Client: The site on MqsR, the bacterial motility quorum-sensing regulator, mixes long, positively charged side chains with greasy patches and exposed backbone. How can an antibody Fv satisfy all three?

The target sequence is: MTEKRKPTYDIDAVKAVFSTVEKLNVTGSALRGAASLGFGRNEIVATIQTIERRHFYKSMTSFADHRVWQDVYHVPSEQGALYVKFTADAVTEFLLLSFKEKGDD

The starting Fv is: VH: EVKLQESGGGLVQPGGSMKLSCVASGFTFSDYDMSWVRQSPEKGLEWVAEIQLGGKNPATHYAESVKGKFIISRDDSKSRLYLQMNSLRAEDTGIYYCVLEYFSPGFFDYWGQGTSVTVSS VL: DIQLTQSPAFMAASPGEKVTITCSVSSSSKYSSIHWYQQKSETSPKPWIYGTSKLASGVPVRFSGSGSGTSYSLTISSMEAEDAATYYCQQGFDGLPTFGGGTKLEIK

This is the structural model for those sequences.
Amino acid sequence: MTEKRKPTYDIDAVKAVFSTVEKLNVTGSALRGAASLGFGRNEIVATIQTIERRHFYKSMTSFADHRVWQDVYHVPSEQGALYVKFTADAVTEFLLLSFKEKGDD
Amino acid sequence: EVKLQESGGGLVQPGGSMKLSCVASGFTFSDYDMSWVRQSPEKGLEWVAEIQLGGKNPATHYAESVKGKFIISRDDSKSRLYLQMNSLRAEDTGIYYCVLEYFSPGFFDYWGQGTSVTVSS
Amino acid sequence: DIQLTQSPAFMAASPGEKVTITCSVSSSSKYSSIHWYQQKSETSPKPWIYGTSKLASGVPVRFSGSGSGTSYSLTISSMEAEDAATYYCQQGFDGLPTFGGGTKLEIK
């Protein structure tokens, strides 16, 4: 099983960590996705603060390591529905992996 | 099992054009970003372009060396990735790989076998 | 762009020797990490080490990765003939993905 329909991480804990630009831990891929939408770090933080449990899409893992999970949310925004993905990290608590336009259903 | 298979390479004259294709299977193609990486003896491995997941206008990004010459695209209904290469020059010669960042952030977990492109007069 | 410099460019080792290959990064962030690929003649690069220290599937335990900041390494605790290959480091967290120039490792 590489996907499940329940969040792995508490969204309120994620929002607390990603509460300011200074605390935003983000990959280059997520920054590029955000930049393509006209979003900088301030807009990413603001968007993350709007996430609710009802936006949850899936949690995913790999065949190689079922102990590491990534949560995906479909988040409404002025630029349309977004694909927002993050994971746990031992150093930064949480890491934003994706911030981009959601694909078609 | 994830599989990536490139095609479309060959010999082309300087100034010419060529379109590479990569067929993907074993994963939900539309949920993933895809990239092309090339390799030559002089420059080694070089990331070329990415196309992110997305609806009708997925984000694309290019290495400076190919910006304005190459166009990356995808057809999610066919699970295919493409690279249109225009205004080809000798320095574009190399093996072109279709690559996937599947799970591990910033890491290309899966590589195709590569397709060879030779730009020679 | 983040530049990666591998050292040495070429190396030979006898069976049983400890091998260390280094990758220097032009600048780093608090979340920097380095990936490694192994490539043998006539084949595509193979995933080898990811997230600085995690072994890809099927990689022998004699391989390890370490490092932080601007300095990273791949180590083979005891060289074997099958380890002769070219090794590339790569970063993909900061800016656009970039690769090191490679280290060609041969068996003596």

Consultant: Buried charges and backbone groups need polar partners, while greasy patches need a close fit. Every structure and binding effect we discuss is predicted by computation, not measured. Numbering runs sequentially along each chain, and residues without a VH or VL label belong to the target. Each candidate is compared with the parent, the best design so far.

Client: Take VH D33E + VL G95P. The aspartate forms a salt bridge with K100, and the glycine backbone hydrogen-bonds to R32.

Consultant: This candidate ranks far worse and has no reliable pose. Glutamate keeps the charge but may overreach, while proline restricts the backbone. Either could be responsible.

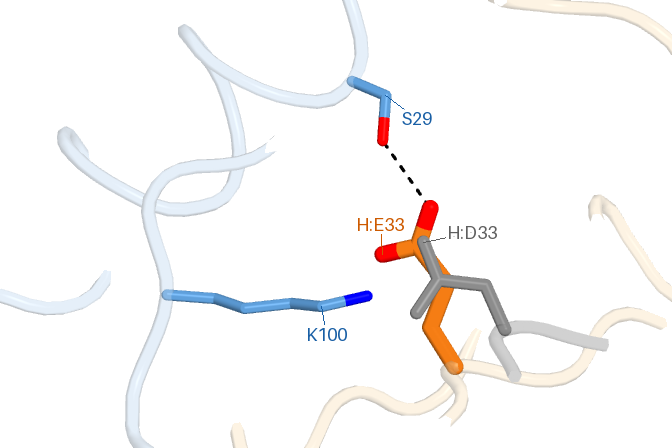
VH D33E beside target S29 and K100, with old side chains gray, new ones orange and target residues blue. These views use one predicted model apiece and draw its polar contacts as dashes; the text follows the consensus of the predictions, so the two can differ.

Client: What about VH Q52Y + L53V? The glutamine hydrogen-bonds to the S29 backbone and touches K100; the leucine rests against Y83 and K100.

Consultant: It is predicted to bind much worse, again without a dependable pose. Tyrosine's hydroxyl or valine's branching may fit poorly, but no contacts are available to check.

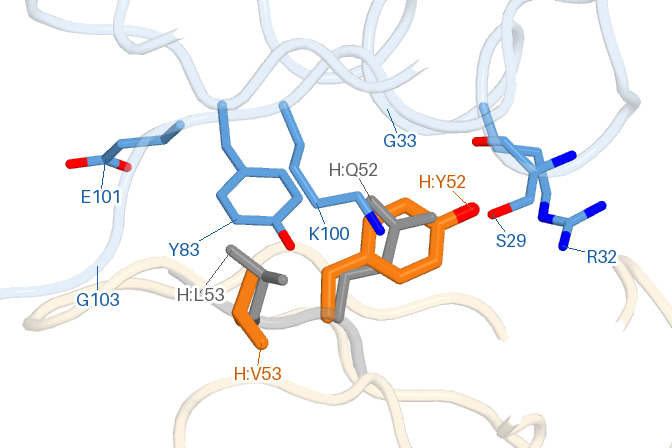
VH Q52Y + L53V laid onto the parent's pose, near target S29, R32, Y83 and K100.

Client: And VH Q52F + VL F93K? Besides that glutamine, it replaces a ring lying on T27, at a position whose backbone bonds to G28.

Consultant: It ranks about level, so the parent stays. VH F52 meets G33 and K100, while VL K93 keeps the backbone bond and hydrogen-bonds to N25. Contacts with M60 and D65 appear elsewhere, but VH H61 loses its bond to S36 and VL K30 its bond to N25. Gains and losses may cancel.

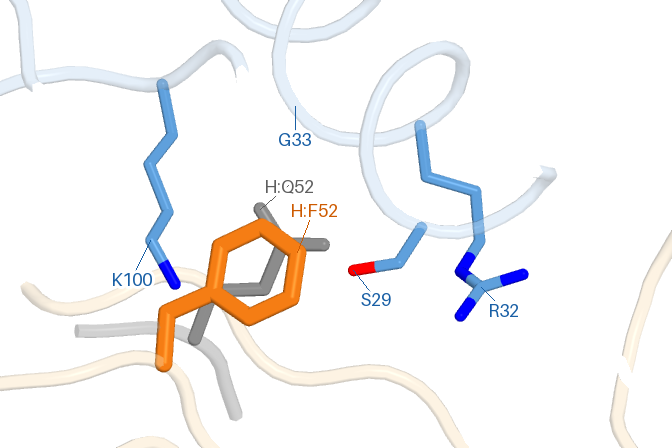
VH Q52F with target S29, R32, G33 and K100.

Client: Suppose we use VH D33I + Q52F, replacing the K100 salt bridge and the glutamine bonded to S29.

Consultant: The calculation strongly disfavors it and settles on no pose. Since VH F52 was accommodated before, suspicion falls on isoleucine, which cannot balance the lysine's charge.

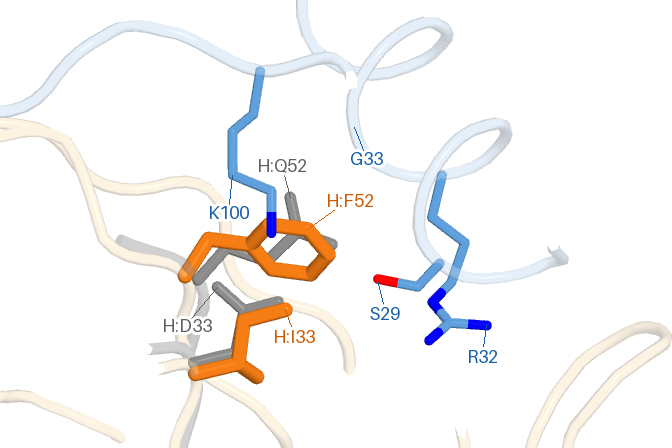
VH D33I + Q52F laid onto the parent's pose, by target S29, G33 and K100.

Client: How does VH D33L + L53K + VL L96P fare? The old residues pair with K100, touch Y83 and K100, and lean on R32, respectively.

Consultant: Far worse in the ranking, with no trustworthy pose. Removing an acid and adding a lysine near K100 could create repulsion, though the proline may also distort its loop.

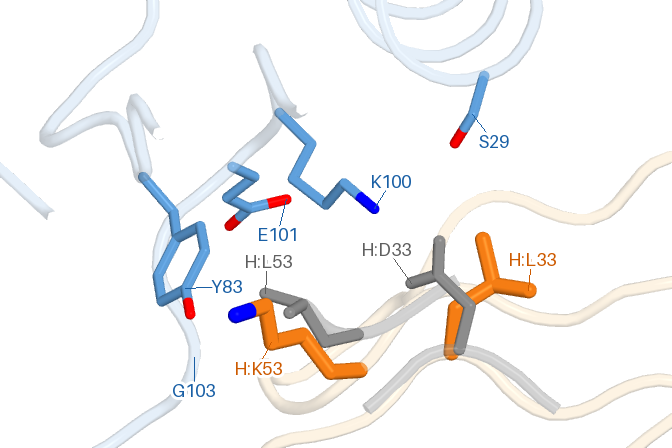
VH D33L + L53K laid onto the parent's pose, near target Y83 and K100.

Client: Consider VH L53S + Y102E + S104N. The leucine touches Y83 and K100; the other two have no steady target contact.

Consultant: This is predicted to bind far better and becomes the parent. VH S53 hydrogen-bonds to K100, and VH N104 remains unengaged. VH E102 lies against S62 and F63 and bonds to the F63 backbone, while VH V2 and F27 also reach F63. VH Q52 trades its K100 contact for another bond to S29. Engaging the F63 loop plausibly drives the gain, though no change is isolated.

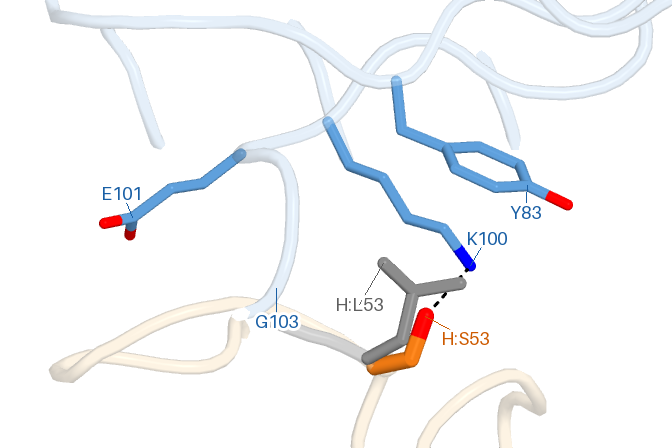
VH L53S with target Y83, K100, E101 and G103.

Client: From that parent, what does VH D33A + VL L96I do? Those positions supply the K100 salt bridge and packing against R32.

Consultant: It is computed to be strongly unfavorable, and the pose becomes uncertain. Alanine would leave K100 without its acid partner, which seems more disruptive than exchanging leucine for its isomer.

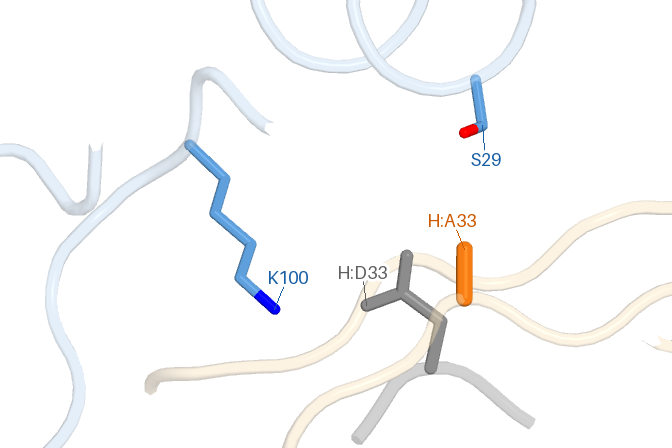
VH D33A with target S29 and K100.

Client: Now VH Q52S + S53W + VL Y31L. The glutamine bonds to S29, the serine to K100, and the tyrosine touches V26 and bonds to its backbone.

Consultant: It ranks much worse, with no convincing pose. Serine may fall short, tryptophan may crowd K100, and leucine offers no hydrogen-bonding side chain. Their effects cannot be separated.

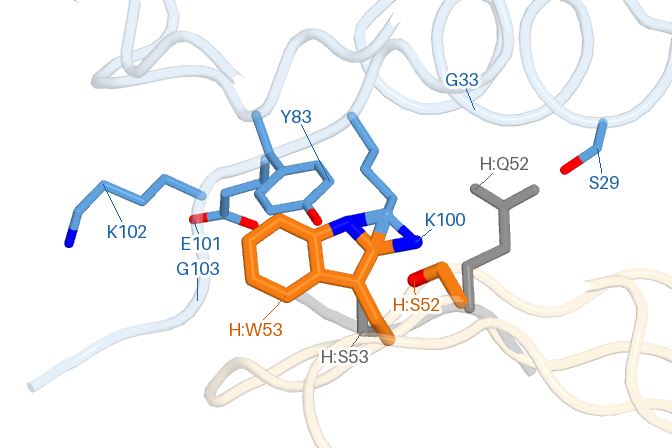
VH Q52S + S53W with target S29, G33, Y83 and K100.

Client: What of VH D31G + G54S + VL F93Y? The aspartate pairs with K58 but sits near the like-charged E3. The glycine grazes E101, K102 and G103, and the phenylalanine touches T27 and L95 while its backbone bonds to G28.

Consultant: The calculation heavily disfavors this one too, giving no firm pose. A lost salt bridge, a tighter turn or a poorly placed hydroxyl might each contribute.

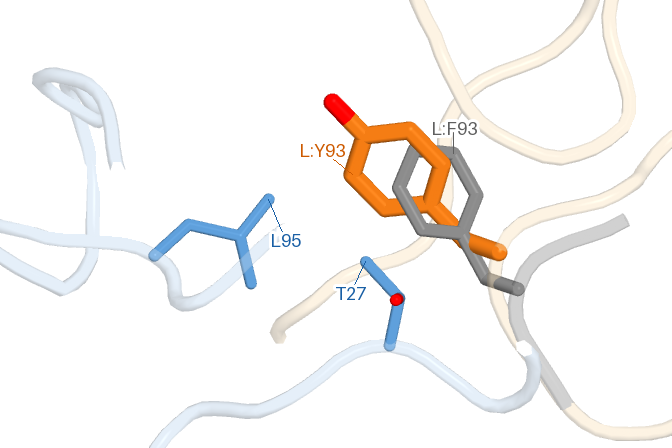
VL F93Y with target T27 and L95.

Client: And VL A56V + F93L? The alanine has no steady target contact, and the ring is the one against T27 and L95.

Consultant: That ranks better and is the new parent. VL V56 stays off the target. VL L93 keeps the G28 backbone bond without the ring's packing, and VL Y31 now touches L95. The smaller side chain may let that tyrosine settle in, although an indirect effect of the valine is possible.

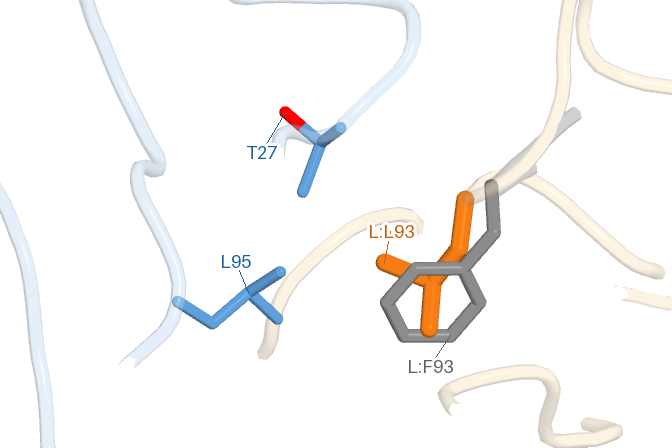
VL F93L with target T27 and L95.

Client: Take VH Q52F + S53L, replacing the residues that hydrogen-bond to S29 and K100.

Consultant: The pair is computed to be favorable and is carried forward. VH F52 packs against G33 and K100, and VH L53 against Y83 and K100, though VL K30 loses its bond to N25. Glycine leaves room on the helix for a ring, and both new side chains probably cover the lysine's hydrocarbon stem while VH D33 pairs with its tip.

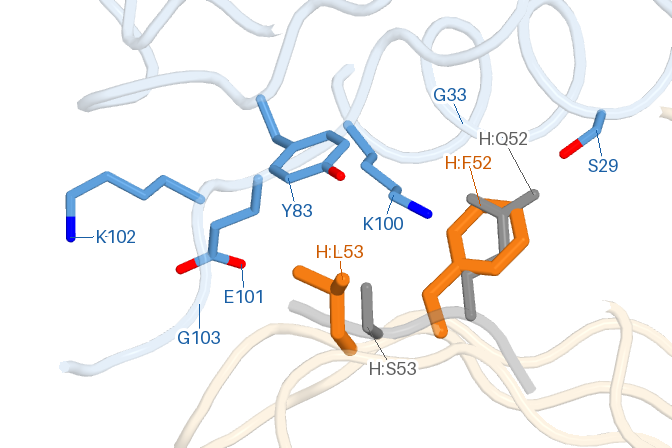
VH Q52F + S53L with target S29, G33, Y83 and K100.

Client: What happens with VH E102W + P105S? The glutamate holds S62 and F63, including the backbone bond, and the proline sits on L97.

Consultant: Predicted binding is much worse. VH W102 shifts to M60 and the T61 backbone, and VH S105 only brushes T27 and L97. VH N104 gains bonds to K85 and S98, and VL Y50 touches D65, but these apparently cannot replace the original contacts.

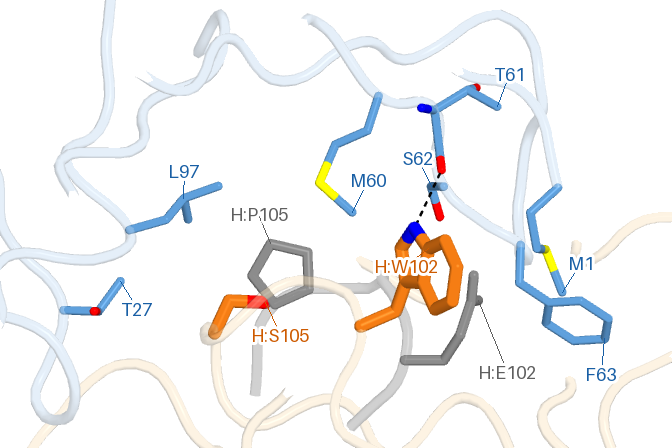
VH E102W + P105S with target M60, T61, S62, F63 and L97.

Client: How about VL K30V + L96M? The lysine touches T92 and the leucine R32.

Consultant: The ranking is essentially unchanged, and the parent is kept. VL V30 touches V91 instead, and VL M96 still lies along R32. Similar nonpolar contact seems to suffice at both positions.

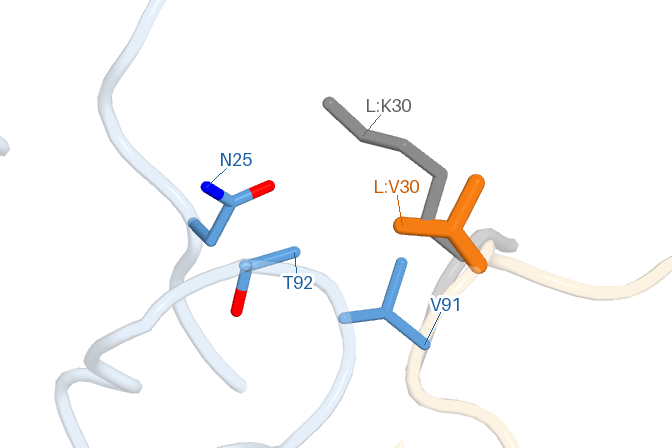
VL K30V with target N25, V91 and T92.

Client: And VH F27Q + E102V? Both old residues touch F63, with the glutamate also meeting S62 and bonding to the F63 backbone.

Consultant: It ranks far worse. VH Q27 has no steady contact, VH V102 and F103 touch M1, and VH V2 and Y110 both lose F63. The cluster around that ring appears to depend on one or both replaced residues.

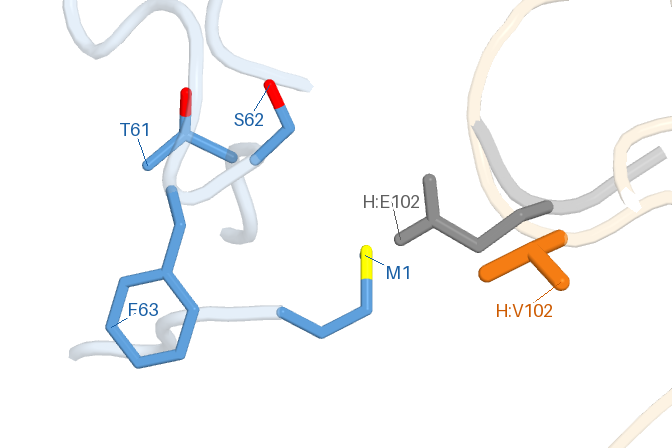
VH E102V with target M1, T61, S62 and F63.

Client: Consider VH L53S + VL P97I. The leucine covers Y83 and K100, while the proline only just reaches R32.

Consultant: This is strongly disfavored by the calculation. VH S53 bonds to K100, and VL I97 has no steady contact. VL K30 and Y31 lose T92, and the tyrosine also loses L95. Serine served in an earlier parent, so the proline may matter by shaping its loop, though serine could also suit VH F52 poorly.

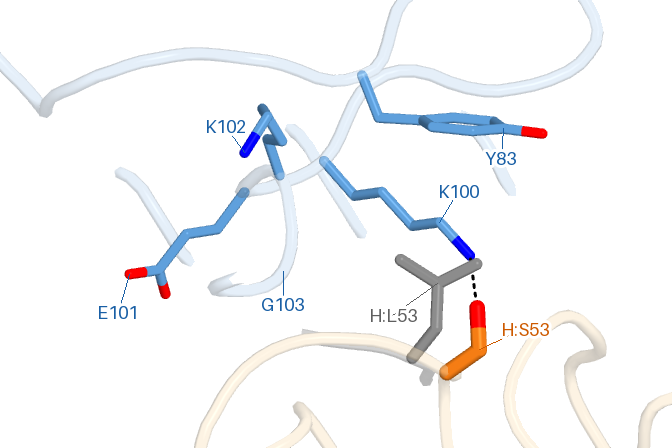
VH L53S with target Y83, K100 and E101.

Client: What about VH D33Y + VL Y31T + L93V? The aspartate pairs with K100. The tyrosine touches N25, T92 and L95 and bonds to the V26 backbone, and the leucine's backbone bonds to G28.

Consultant: It is predicted to bind far worse and lacks a credible pose. That matches the other replacements of VH D33, but threonine's short reach may add to the loss.

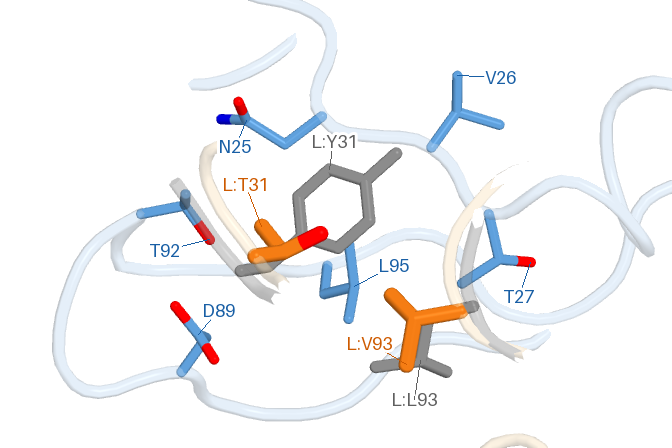
VL Y31T + L93V laid onto the parent's pose, near target N25, V26, T27, T92 and L95.

Client: Take VL Y31H + Y50N. The first tyrosine has those same contacts, and the second skims D65.

Consultant: The calculation is about neutral, leaving the parent in place. VL H31 keeps only L95, and VL N50 has no steady contact. A ring against L95 may be enough, making the V26 bond dispensable.

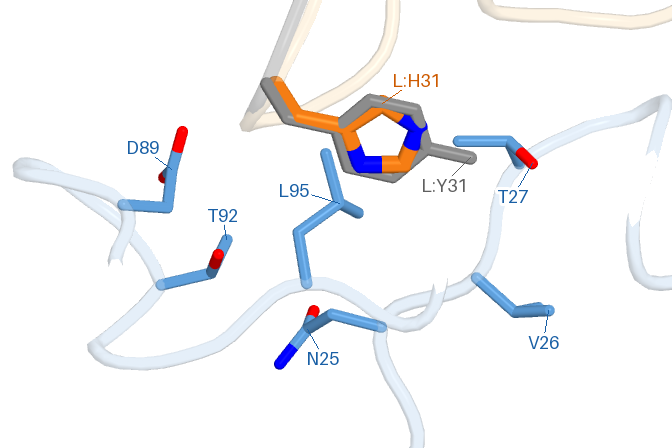
VL Y31H with target N25, V26, T92 and L95.

Client: And VH L53G + VL Y31H, replacing the leucine on Y83 and K100 along with the tyrosine spanning N25, V26, T92 and L95?

Consultant: It ranks about the same, so the parent stands. VH G53 bonds to K100 through its backbone, and VL H31 again touches L95. VH V2 and F27 lose F63, and VH E102 loses S62 but keeps F63. The contacts do not explain why these losses cost so little.

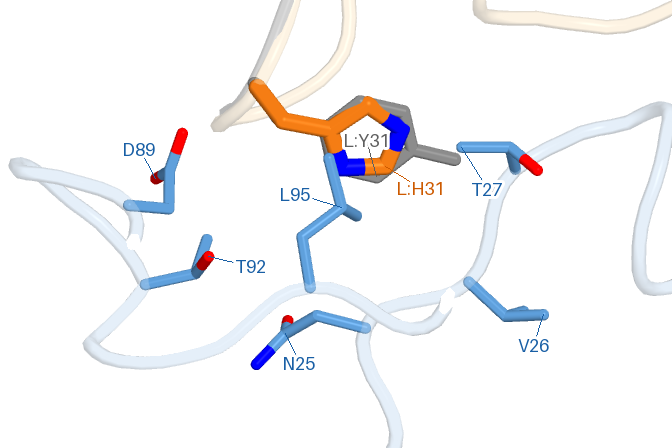
VL Y31H with target V26, T27, T92 and L95.

Client: Which design comes out best overall?

Consultant: The one carrying VH Q52F + Y102E + S104N and VL A56V + F93L, with VH L53 restored. It ranks far better than the start, and its interface is predicted with confidence.

Its sequence is: VH: EVKLQESGGGLVQPGGSMKLSCVASGFTFSDYDMSWVRQSPEKGLEWVAEIFLGGKNPATHYAESVKGKFIISRDDSKSRLYLQMNSLRAEDTGIYYCVLEEFNPGFFDYWGQGTSVTVSS VL: DIQLTQSPAFMAASPGEKVTITCSVSSSSKYSSIHWYQQKSETSPKPWIYGTSKLVSGVPVRFSGSGSGTSYSLTISSMEAEDAATYYCQQGLDGLPTFGGGTKLEIK

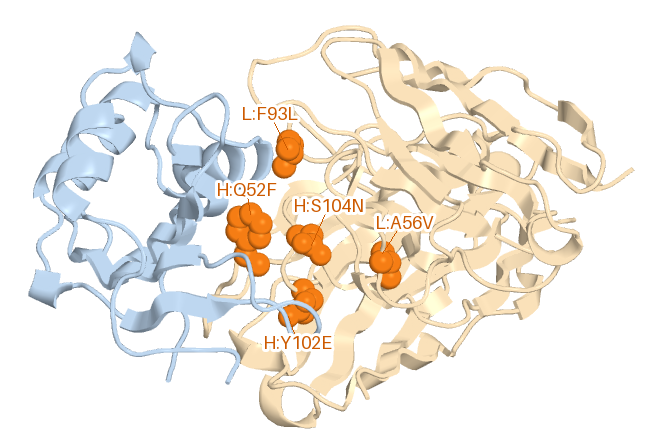
The final complex, with the target pale blue, the binder pale orange and side chains that differ from the start as orange spheres.

Client: So what does this target want from a binder?

Consultant: The predictions favor a short acid at VH 33 for K100, with nonpolar cover from VH F52 and L53, although position 53 can be smaller. They also favor glutamate at VH 102 bonding to the F63 backbone, with VH V2, F27, Y32 and Y110 around that ring.

VH F103, spanning M60, V68, W69 and Q70, and VH E50, pairing with R32, carry the modelled interface too, but neither is varied here. On VL, the predictions favor a ring at 31 against L95, backbone bonds from 93 to G28 and from 95 to R32, and leucine or methionine at 96.

They argue against replacing VH D33 or E102, removing the prolines at VH 105 and VL 97, or adding proline at VL 95 or 96. Each warning rests on combined changes, with the most repeated support for keeping VH D33.